# Shaping a nanobody against the phosphocarrier protein HPr

The target is HPr from Borreliaceae: MVKKEATIKAINGLHVRPASTFVKRAKEYISDVSIEADGKSVSGKSLFRLQTLELSVGKKLLVCADGADEERAANELAELIESFKE

The starting binder is a nanobody (VHH): QVQLVESGGGLVQAGGSLRLSCAASGSISGFHNMGWYRQAPGKQRDFLAVIEYSGKTQYADSVKGRFTISRDNAKNTAYLQMNSLKVEDTAVYYCAAEPDPSTGDLYWGQGTQVTVSS

Structure prediction before any mutation:
């Protein structure tokens, strides 16, 4: 299992559009992907579960990946989260 | 093929109530998650509520206490009861359904307009 920290840069948070993009990308990895924030952990491959975290700009989270491609998944997904600007 | 059909939208006075329905049909007989989003003009699509097959629910803070999600698993149908409606609740309301969270496949309805007048 690999955990990578990311900070929400999107001014509107991880709302449905960037969250959908994240989920679509997360499904391309073999690893199980989860997002940890505020003491909660949810699947990073489920839009509904991800949205329950209500991640606003400036919030810190952990991208957790566990599987054959865990290091690449955690790194690339953390970078993706920080790439969202709106 | 999976199809989501929304109903119950319309025009309502502020302070009023509406009940939205979303019937799921097609090759999938059950959905782990069903839920609702909305999109106001010029805004992003916002999460409102989700209900799991078990009946477990979660709500966005903006609607907690005013909106109630429920489901009838035998009919593959989810409902959104909206009480104490405000003008700012005016939006297109979208049903979404997720058969299996592990795959993340997500289906959307075409949306139903809700207009709240002052």

The site combines helical residues of HPr, including Val16, Lys27, Leu47, Phe48, Arg49, Gln51 and Thr52, with loop residues such as His15 and Ser46. The nanobody meets it with its framework and its binding loops, CDR1, CDR2 and CDR3. Numbering runs sequentially along each chain rather than following an antibody scheme.

All the complexes here are computer models, so every structure and outcome is a prediction rather than a measurement. Each round makes substitutions in the nanobody and compares the result with the reference, the best design so far.

## Round 1

What happens when CDR3 takes E98Y, G104F, D105Y and L106I? Predicted binding is much weaker, and the starting design remains the reference.

In the reference, the binder's Glu98 hydrogen-bonds to HPr's Ser46, its Gly104 backbone bonds to HPr's Lys27, and its Leu106 rests against HPr's Leu47 and Phe48. The variant cannot be placed reliably, so its contacts are unknown. The new aromatic rings may crowd a close-fitting loop.

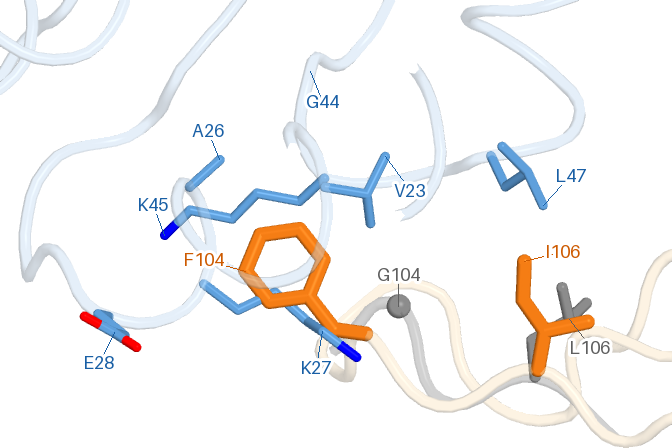
G104F and L106I are overlaid on the earlier pose near HPr's Lys27 and Leu47, with old side chains gray, new ones orange and target residues blue. These views use one predicted model apiece and draw its polar contacts as dashes; some don't hold up in repeat predictions, and the text doesn't count them.

## Round 2

How does CDR3 respond to E98F, P101Q, T103Q and G104Q? The model predicts far weaker binding, leaving the reference in place.

The binder's Pro101 and Thr103 only graze HPr around Lys45, and no trustworthy pose shows what replaces those contacts. Phe98 cannot make glutamate's side-chain hydrogen bond, and glutamine needs more room than Gly104, but neither substitution is tested alone.

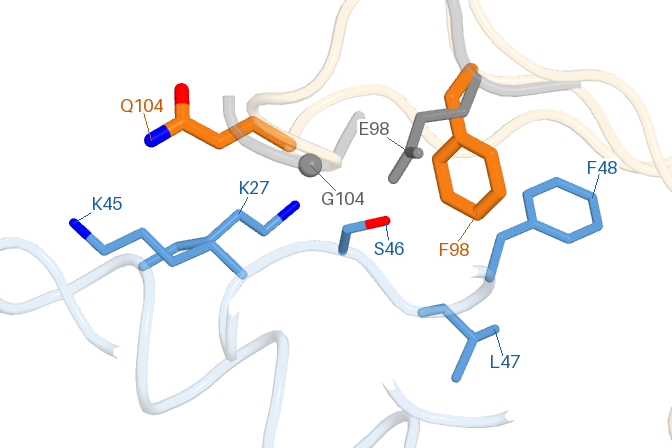
E98F and G104Q are overlaid on the earlier pose beside HPr's Lys27, Ser46 and Phe48.

## Round 3

What comes of V50I in CDR2 with E98N and G104F in CDR3? Predicted binding is much weaker, and the reference stands.

The binder's Val50 and Glu98 both lie against HPr's Phe48, while the variant has no dependable pose. Every variant so far has replaced Glu98 and enlarged Gly104, so the two effects cannot be separated.

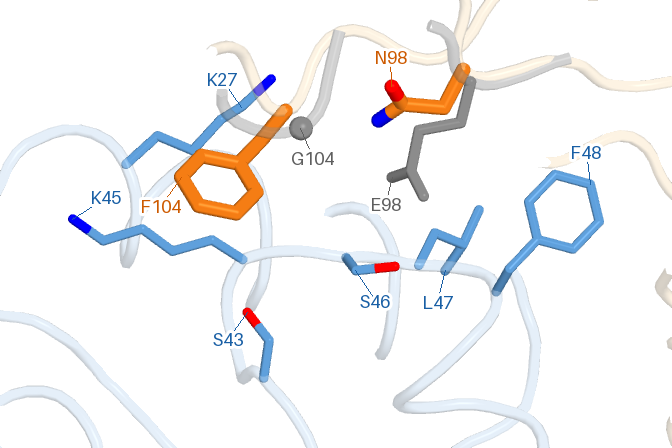
G104F and E98N are overlaid on the earlier pose near HPr's Lys27, Ser46 and Phe48.

## Round 4

What about N33M in CDR1 and A96Y in CDR3? The pair is predicted to bind far more weakly and is dropped.

Both original side chains touch HPr's Phe48, and their replacements leave the model unsure where the binder sits. An exposed phenyl ring suits hydrophobic neighbors, but tyrosine probably needs more space than the binder's Ala96 leaves.

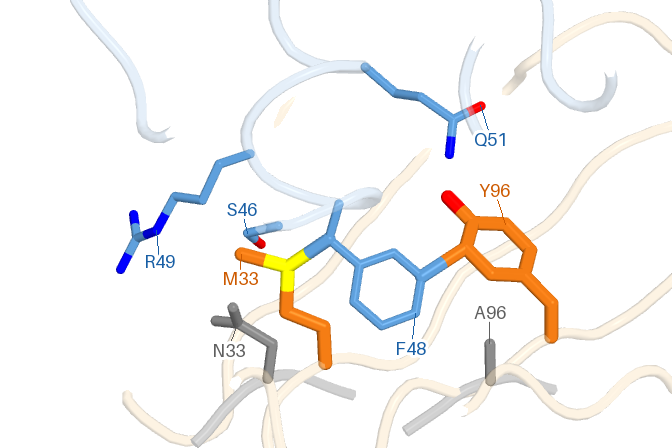
N33M and A96Y are shown with HPr's Ser46, Phe48, Arg49 and Gln51.

## Round 5

How do G35L in CDR1, Y59W in CDR2, and A96V and D105S in CDR3 fare? Much weaker binding is predicted, so the reference is unchanged.

The binder's Gly35 and Ala96 border HPr's Phe48, while its Tyr59 and Asp105 touch the target only lightly. No reliable complex emerges. One possibility is that leucine and valine fill space the target's ring needs.

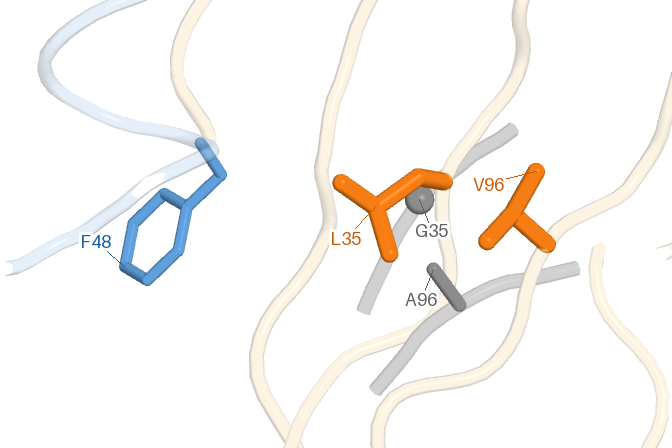
G35L and A96V are shown beside HPr's Phe48.

## Round 6

What follows from S102D and G104A in CDR3? Predicted binding is stronger, and this design becomes the reference.

The binder's Ala104 keeps glycine's backbone hydrogen bond to HPr's Lys27. Ser102 only brushed HPr's Lys45, and Asp102 now brushes Lys27 and Ser43 as well. A negative charge near lysines may help, and alanine may steady the loop, though neither can claim the gain alone.

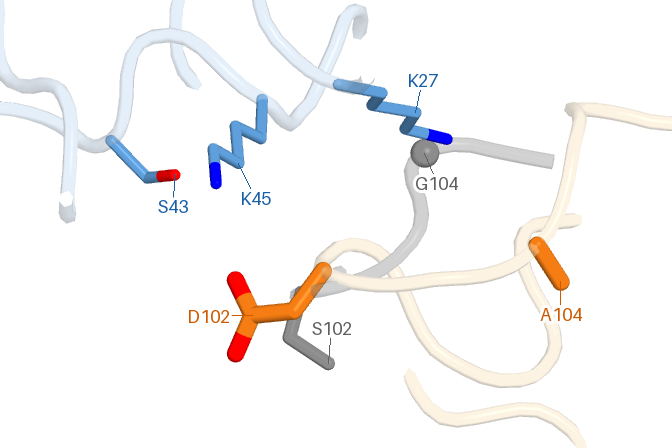
G104A and S102D appear near HPr's Lys27, Ser43 and Lys45, with the old binder overlaid on the new pose.

## Round 7

What do N33F in CDR1 and Q58T in CDR2 do? They weaken predicted binding and are not kept.

The binder's Phe33 retains asparagine's contact with HPr's Phe48 and also reaches Arg49. Its Thr58 touches HPr's Thr52, as glutamine did. However, the salt bridge from the binder's Glu52 to HPr's Arg49 disappears. That loss may outweigh the relief of the binder's Lys56 no longer sitting near the same positive charge.

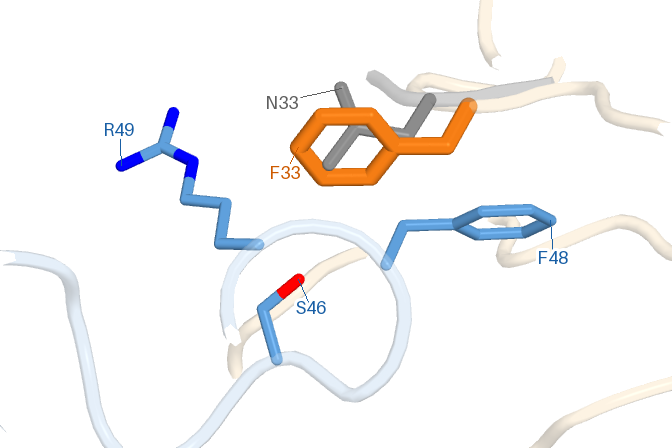
N33F is shown with HPr's Ser46, Phe48 and Arg49.

## Round 8

Where do H32Y in CDR1, T57P in CDR2, and E98A and T103S in CDR3 lead? Predicted binding is much stronger, and all four enter the new reference.

The binder's Ala98 gives up glutamate's hydrogen bonds to HPr's Ser46 and Leu47 but still touches Phe48. Ser103 makes a backbone-to-backbone bond with HPr's Leu47, where threonine had no steady contact. The binder's Pro101 and Asp102 gain backbone bonds to HPr's Ser46 and Lys27 respectively, and its Tyr37 bonds to HPr's Gln51. Some packing is lost, including that of the binder's Ala96 against Phe48.

Binder positions 32 and 57 have no steady target contact before or after. A small residue at 98 may let CDR3 settle closer, although the result belongs to the whole set.

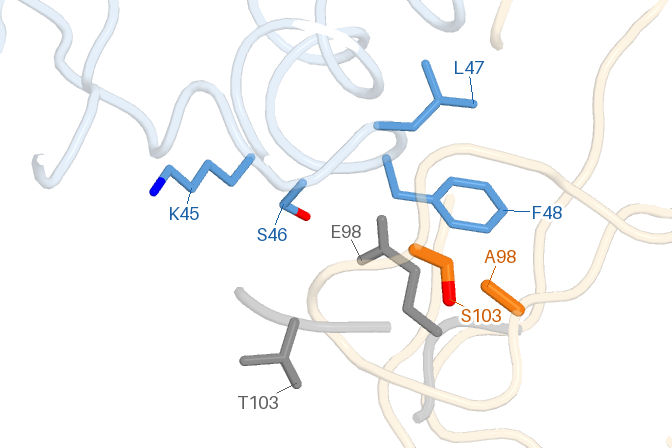
E98A and T103S are shown with HPr's Lys45, Ser46, Leu47 and Phe48.

## Round 9

What is the effect of N33E in CDR1 with E52D and Q58T in CDR2? The combination is predicted to bind more strongly and takes over as the reference.

The binder's Glu33 keeps the contact with HPr's Phe48 and adds a salt bridge to Arg49. Its Thr58 hydrogen-bonds to that arginine while still touching HPr's Thr52. The binder's Glu52 was only grazing Arg49 by now, and Asp52 has no steady contact. Q58T also appeared in round 7, so the gain probably depends on its context, plausibly the acid at 33.

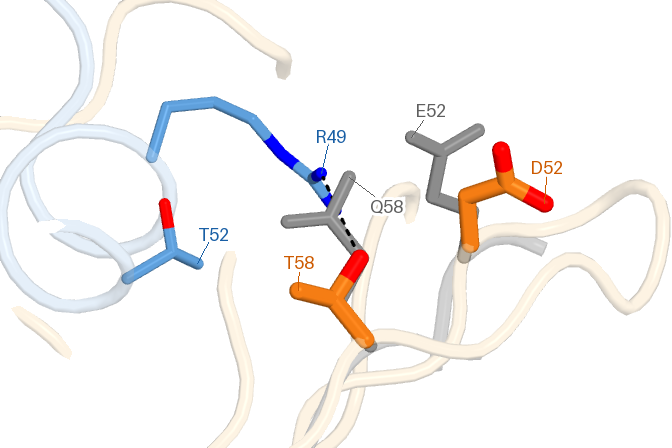
Q58T and E52D are shown with HPr's Arg49 and Thr52.

## Round 10

What happens with F31P in CDR1, K56S in CDR2 and P99Y in CDR3? Predicted binding is weaker, and the reference holds.

None of these positions steadily touches HPr in either design. Elsewhere, the binder's Thr58 loses its bond to HPr's Arg49, and its Ala96 regains contact with Phe48. The effect may come through loop shape, which the contacts do not reveal.

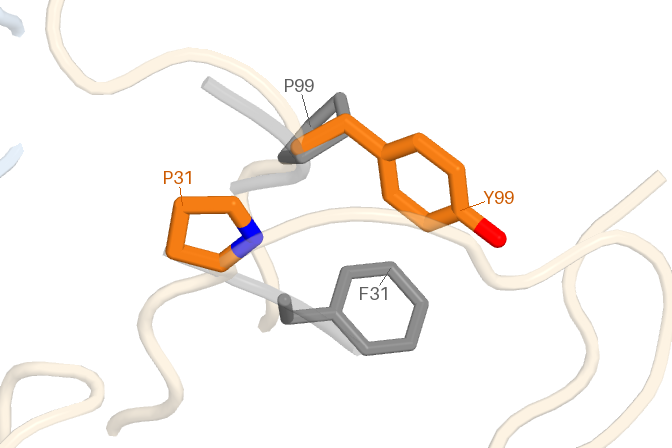
F31P and P99Y are shown with the old binder overlaid on the new pose and no target residue close enough to draw.

## Round 11

How does CDR3 take P101E and L106R? Binding is predicted to be much weaker, so both are discarded.

The binder's Glu101 only skims HPr's Ser46, losing proline's backbone bond, and its Asp105 loses a hydrogen bond to HPr's Ser20. Arg106 still lies against HPr's Leu47 and Phe48, but puts a charge where leucine offered a hydrophobic match. Either substitution could be costly.

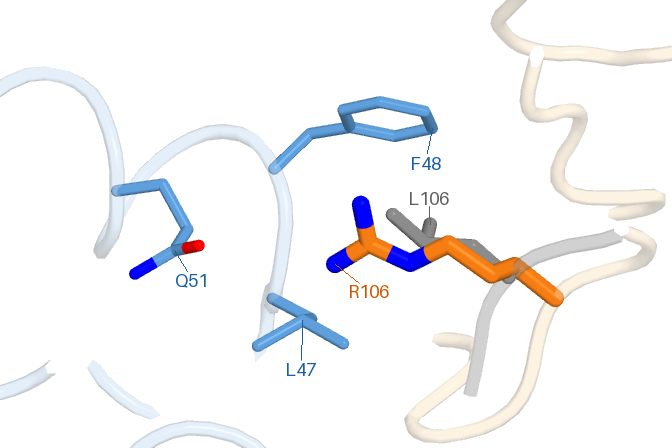
L106R is shown with HPr's Leu47, Phe48 and Gln51.

## Round 12

What results from V50Y in CDR2 with A96W, A98W and S103Y in CDR3? Far weaker binding is predicted, and the reference stays.

The binder's Val50, Ala96 and Ala98 border HPr's Phe48, and its Ser103 backbone bonds to HPr's Leu47. With large rings at all these positions, the model finds no convincing arrangement. Crowding around Phe48 is a likely cause.

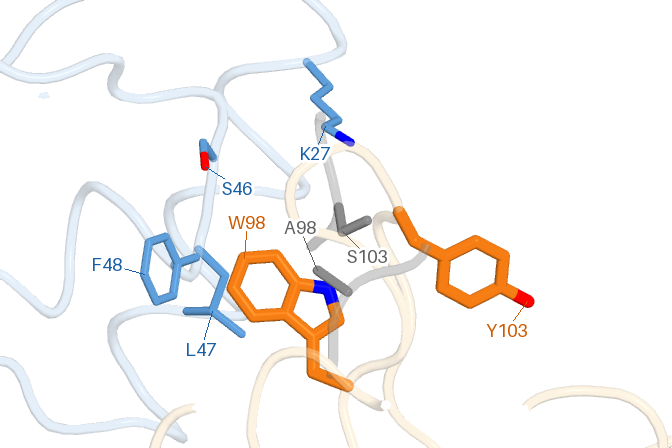
S103Y and A98W are shown with HPr's Lys27, Ser46, Leu47 and Phe48.

## Round 13

What do S54G and K56S bring to CDR2? Predicted binding is about the same, and the reference is retained.

Neither binder position makes steady contact with HPr before or after, which fits the lack of effect. K56S therefore seems unlikely to explain round 10 by itself.

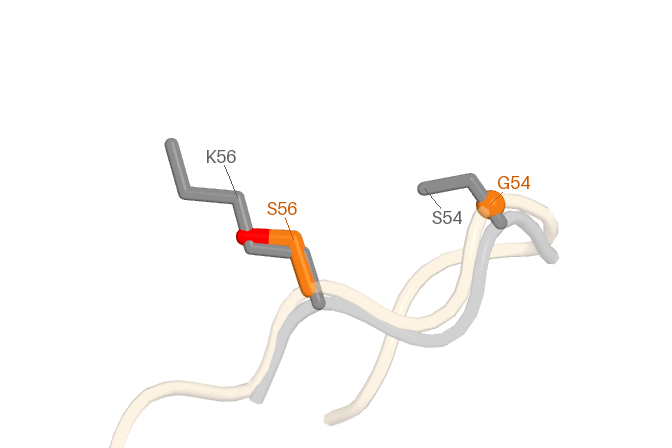
S54G and K56S are shown with no target residue close enough to draw.

## Round 14

How do V50D and T58E in CDR2 combine with P101T and A104M in CDR3? They give much weaker predicted binding and are set aside.

In the reference, the binder's Val50 touches HPr's Phe48, Thr58 bonds to Arg49, and Pro101 bonds to Ser46. Its Ala104 now nestles against HPr's Val23 and Lys24, with a backbone bond to Ser20. The variant's placement is too uncertain to read. Burying an aspartate beside Phe48 and squeezing methionine against the helix are both plausible penalties.

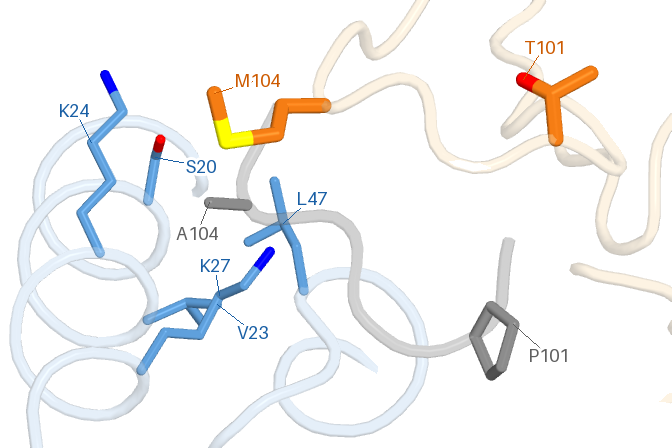
A104M and P101T are overlaid on the earlier pose near HPr's Ser20, Val23, Lys24 and Leu47.

## Round 15

What about Y59F in CDR2 with P101Y, D102N and S103F in CDR3? Predicted binding is weaker, and the reference carries on.

The backbone bonds from binder positions 101 to 103 all survive, and position 59 still just grazes HPr's Glu54. The binder's Tyr101 adds contact with HPr's Arg49, while its Asn102 bonds to HPr's Ser43 and touches Lys45. These contacts do not explain the decline, though removing a negative charge near the target's lysines may contribute.

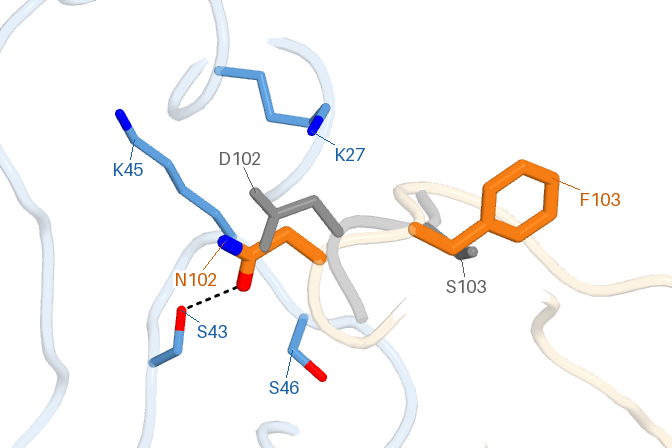
D102N and S103F are shown with HPr's Lys27, Ser43, Lys45 and Ser46.

## Round 16

What comes of G35A in CDR1 with A97S, P101F and A104S in CDR3? The model predicts much weaker binding, and none is carried forward.

The binder's Ala35 touches HPr's Phe48 more fully, Ser97 loses a faint contact with it, and Ser104 keeps alanine's contacts. Phe101 lies against HPr's Ser46 and Arg49 without proline's backbone bond. The bonds from the binder's Ser103 to Leu47 and Thr58 to Arg49 also vanish. A new salt bridge from the binder's Asp61 to HPr's Lys40 apparently cannot make up for the disturbed CDR3.

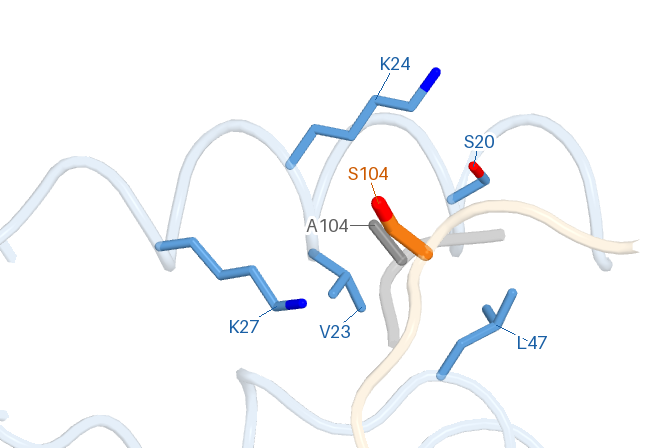
A104S is shown with HPr's Ser20, Val23, Lys24, Lys27 and Leu47.

## Round 17

What follows from F31P in CDR1 and S54G in CDR2? Predicted binding is essentially unchanged, and the reference stays.

Neither binder position has steady target contact in either design. As in round 10, the binder's Ala96 regains contact with Phe48 and its Thr58 loses the bond to Arg49, so that bond seems dispensable. With F31P and K56S each tolerated in other pairings, P99Y becomes the leading suspect for round 10.

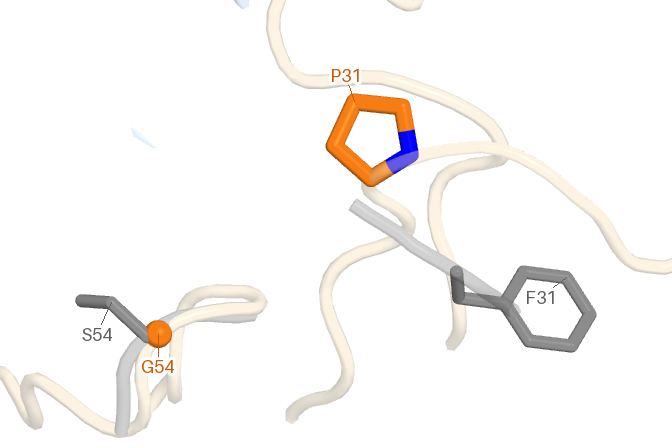
F31P and S54G are shown with the old binder overlaid on the new pose and no target residue close enough to draw.

## The best design and what HPr wants

The best design comes from round 9: QVQLVESGGGLVQAGGSLRLSCAASGSISGFYEMGWYRQAPGKQRDFLAVIDYSGKPTYADSVKGRFTISRDNAKNTAYLQMNSLKVEDTAVYYCAAAPDPDSADLYWGQGTQVTVSS

It carries H32Y, N33E, E52D, T57P, Q58T, E98A, S102D, T103S and G104A. Its modeled interface is confident, and its predicted binding is much stronger than the starting design's.

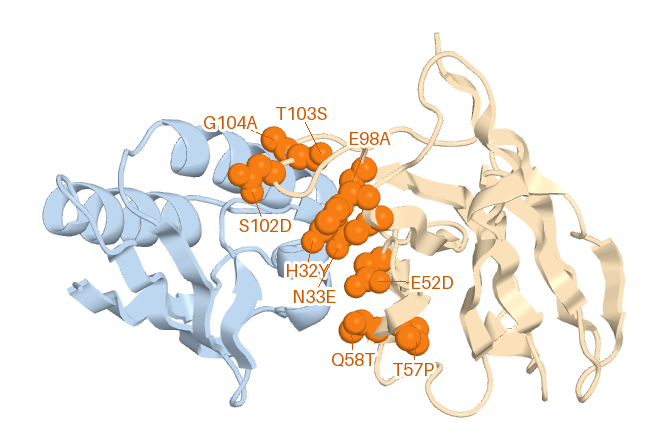
The final complex shows HPr in pale blue and the nanobody in pale orange, with side chains that differ from the start as orange spheres.

The predictions favor a snug, mostly hydrophobic cradle for HPr's Phe48, formed by the binder's Tyr37, Val50, Ala98 and Leu106, with small residues at 35 and 96. Beside it, they favor the binder's Glu33 as an acidic partner for HPr's Arg49. In the framework, Gln44 meets HPr's His15, Phe47 meets Gln51 and Thr52, and Trp108 meets Val16, although no round varies these positions.

The favored CDR3 uses its backbone at 101 to 104 to bond with HPr's Ser46, Lys27, Leu47 and Ser20. It keeps proline at 99 and 101, small side chains at 103 and 104, and aspartates at 102 and 105 near the target's lysines, with Asp105 forming a salt bridge to Lys24.

Since the substitutions always come in groups, these preferences are inferences. They argue against bulky additions around HPr's Phe48 or at binder position 104, and against charges at binder positions 50 and 106.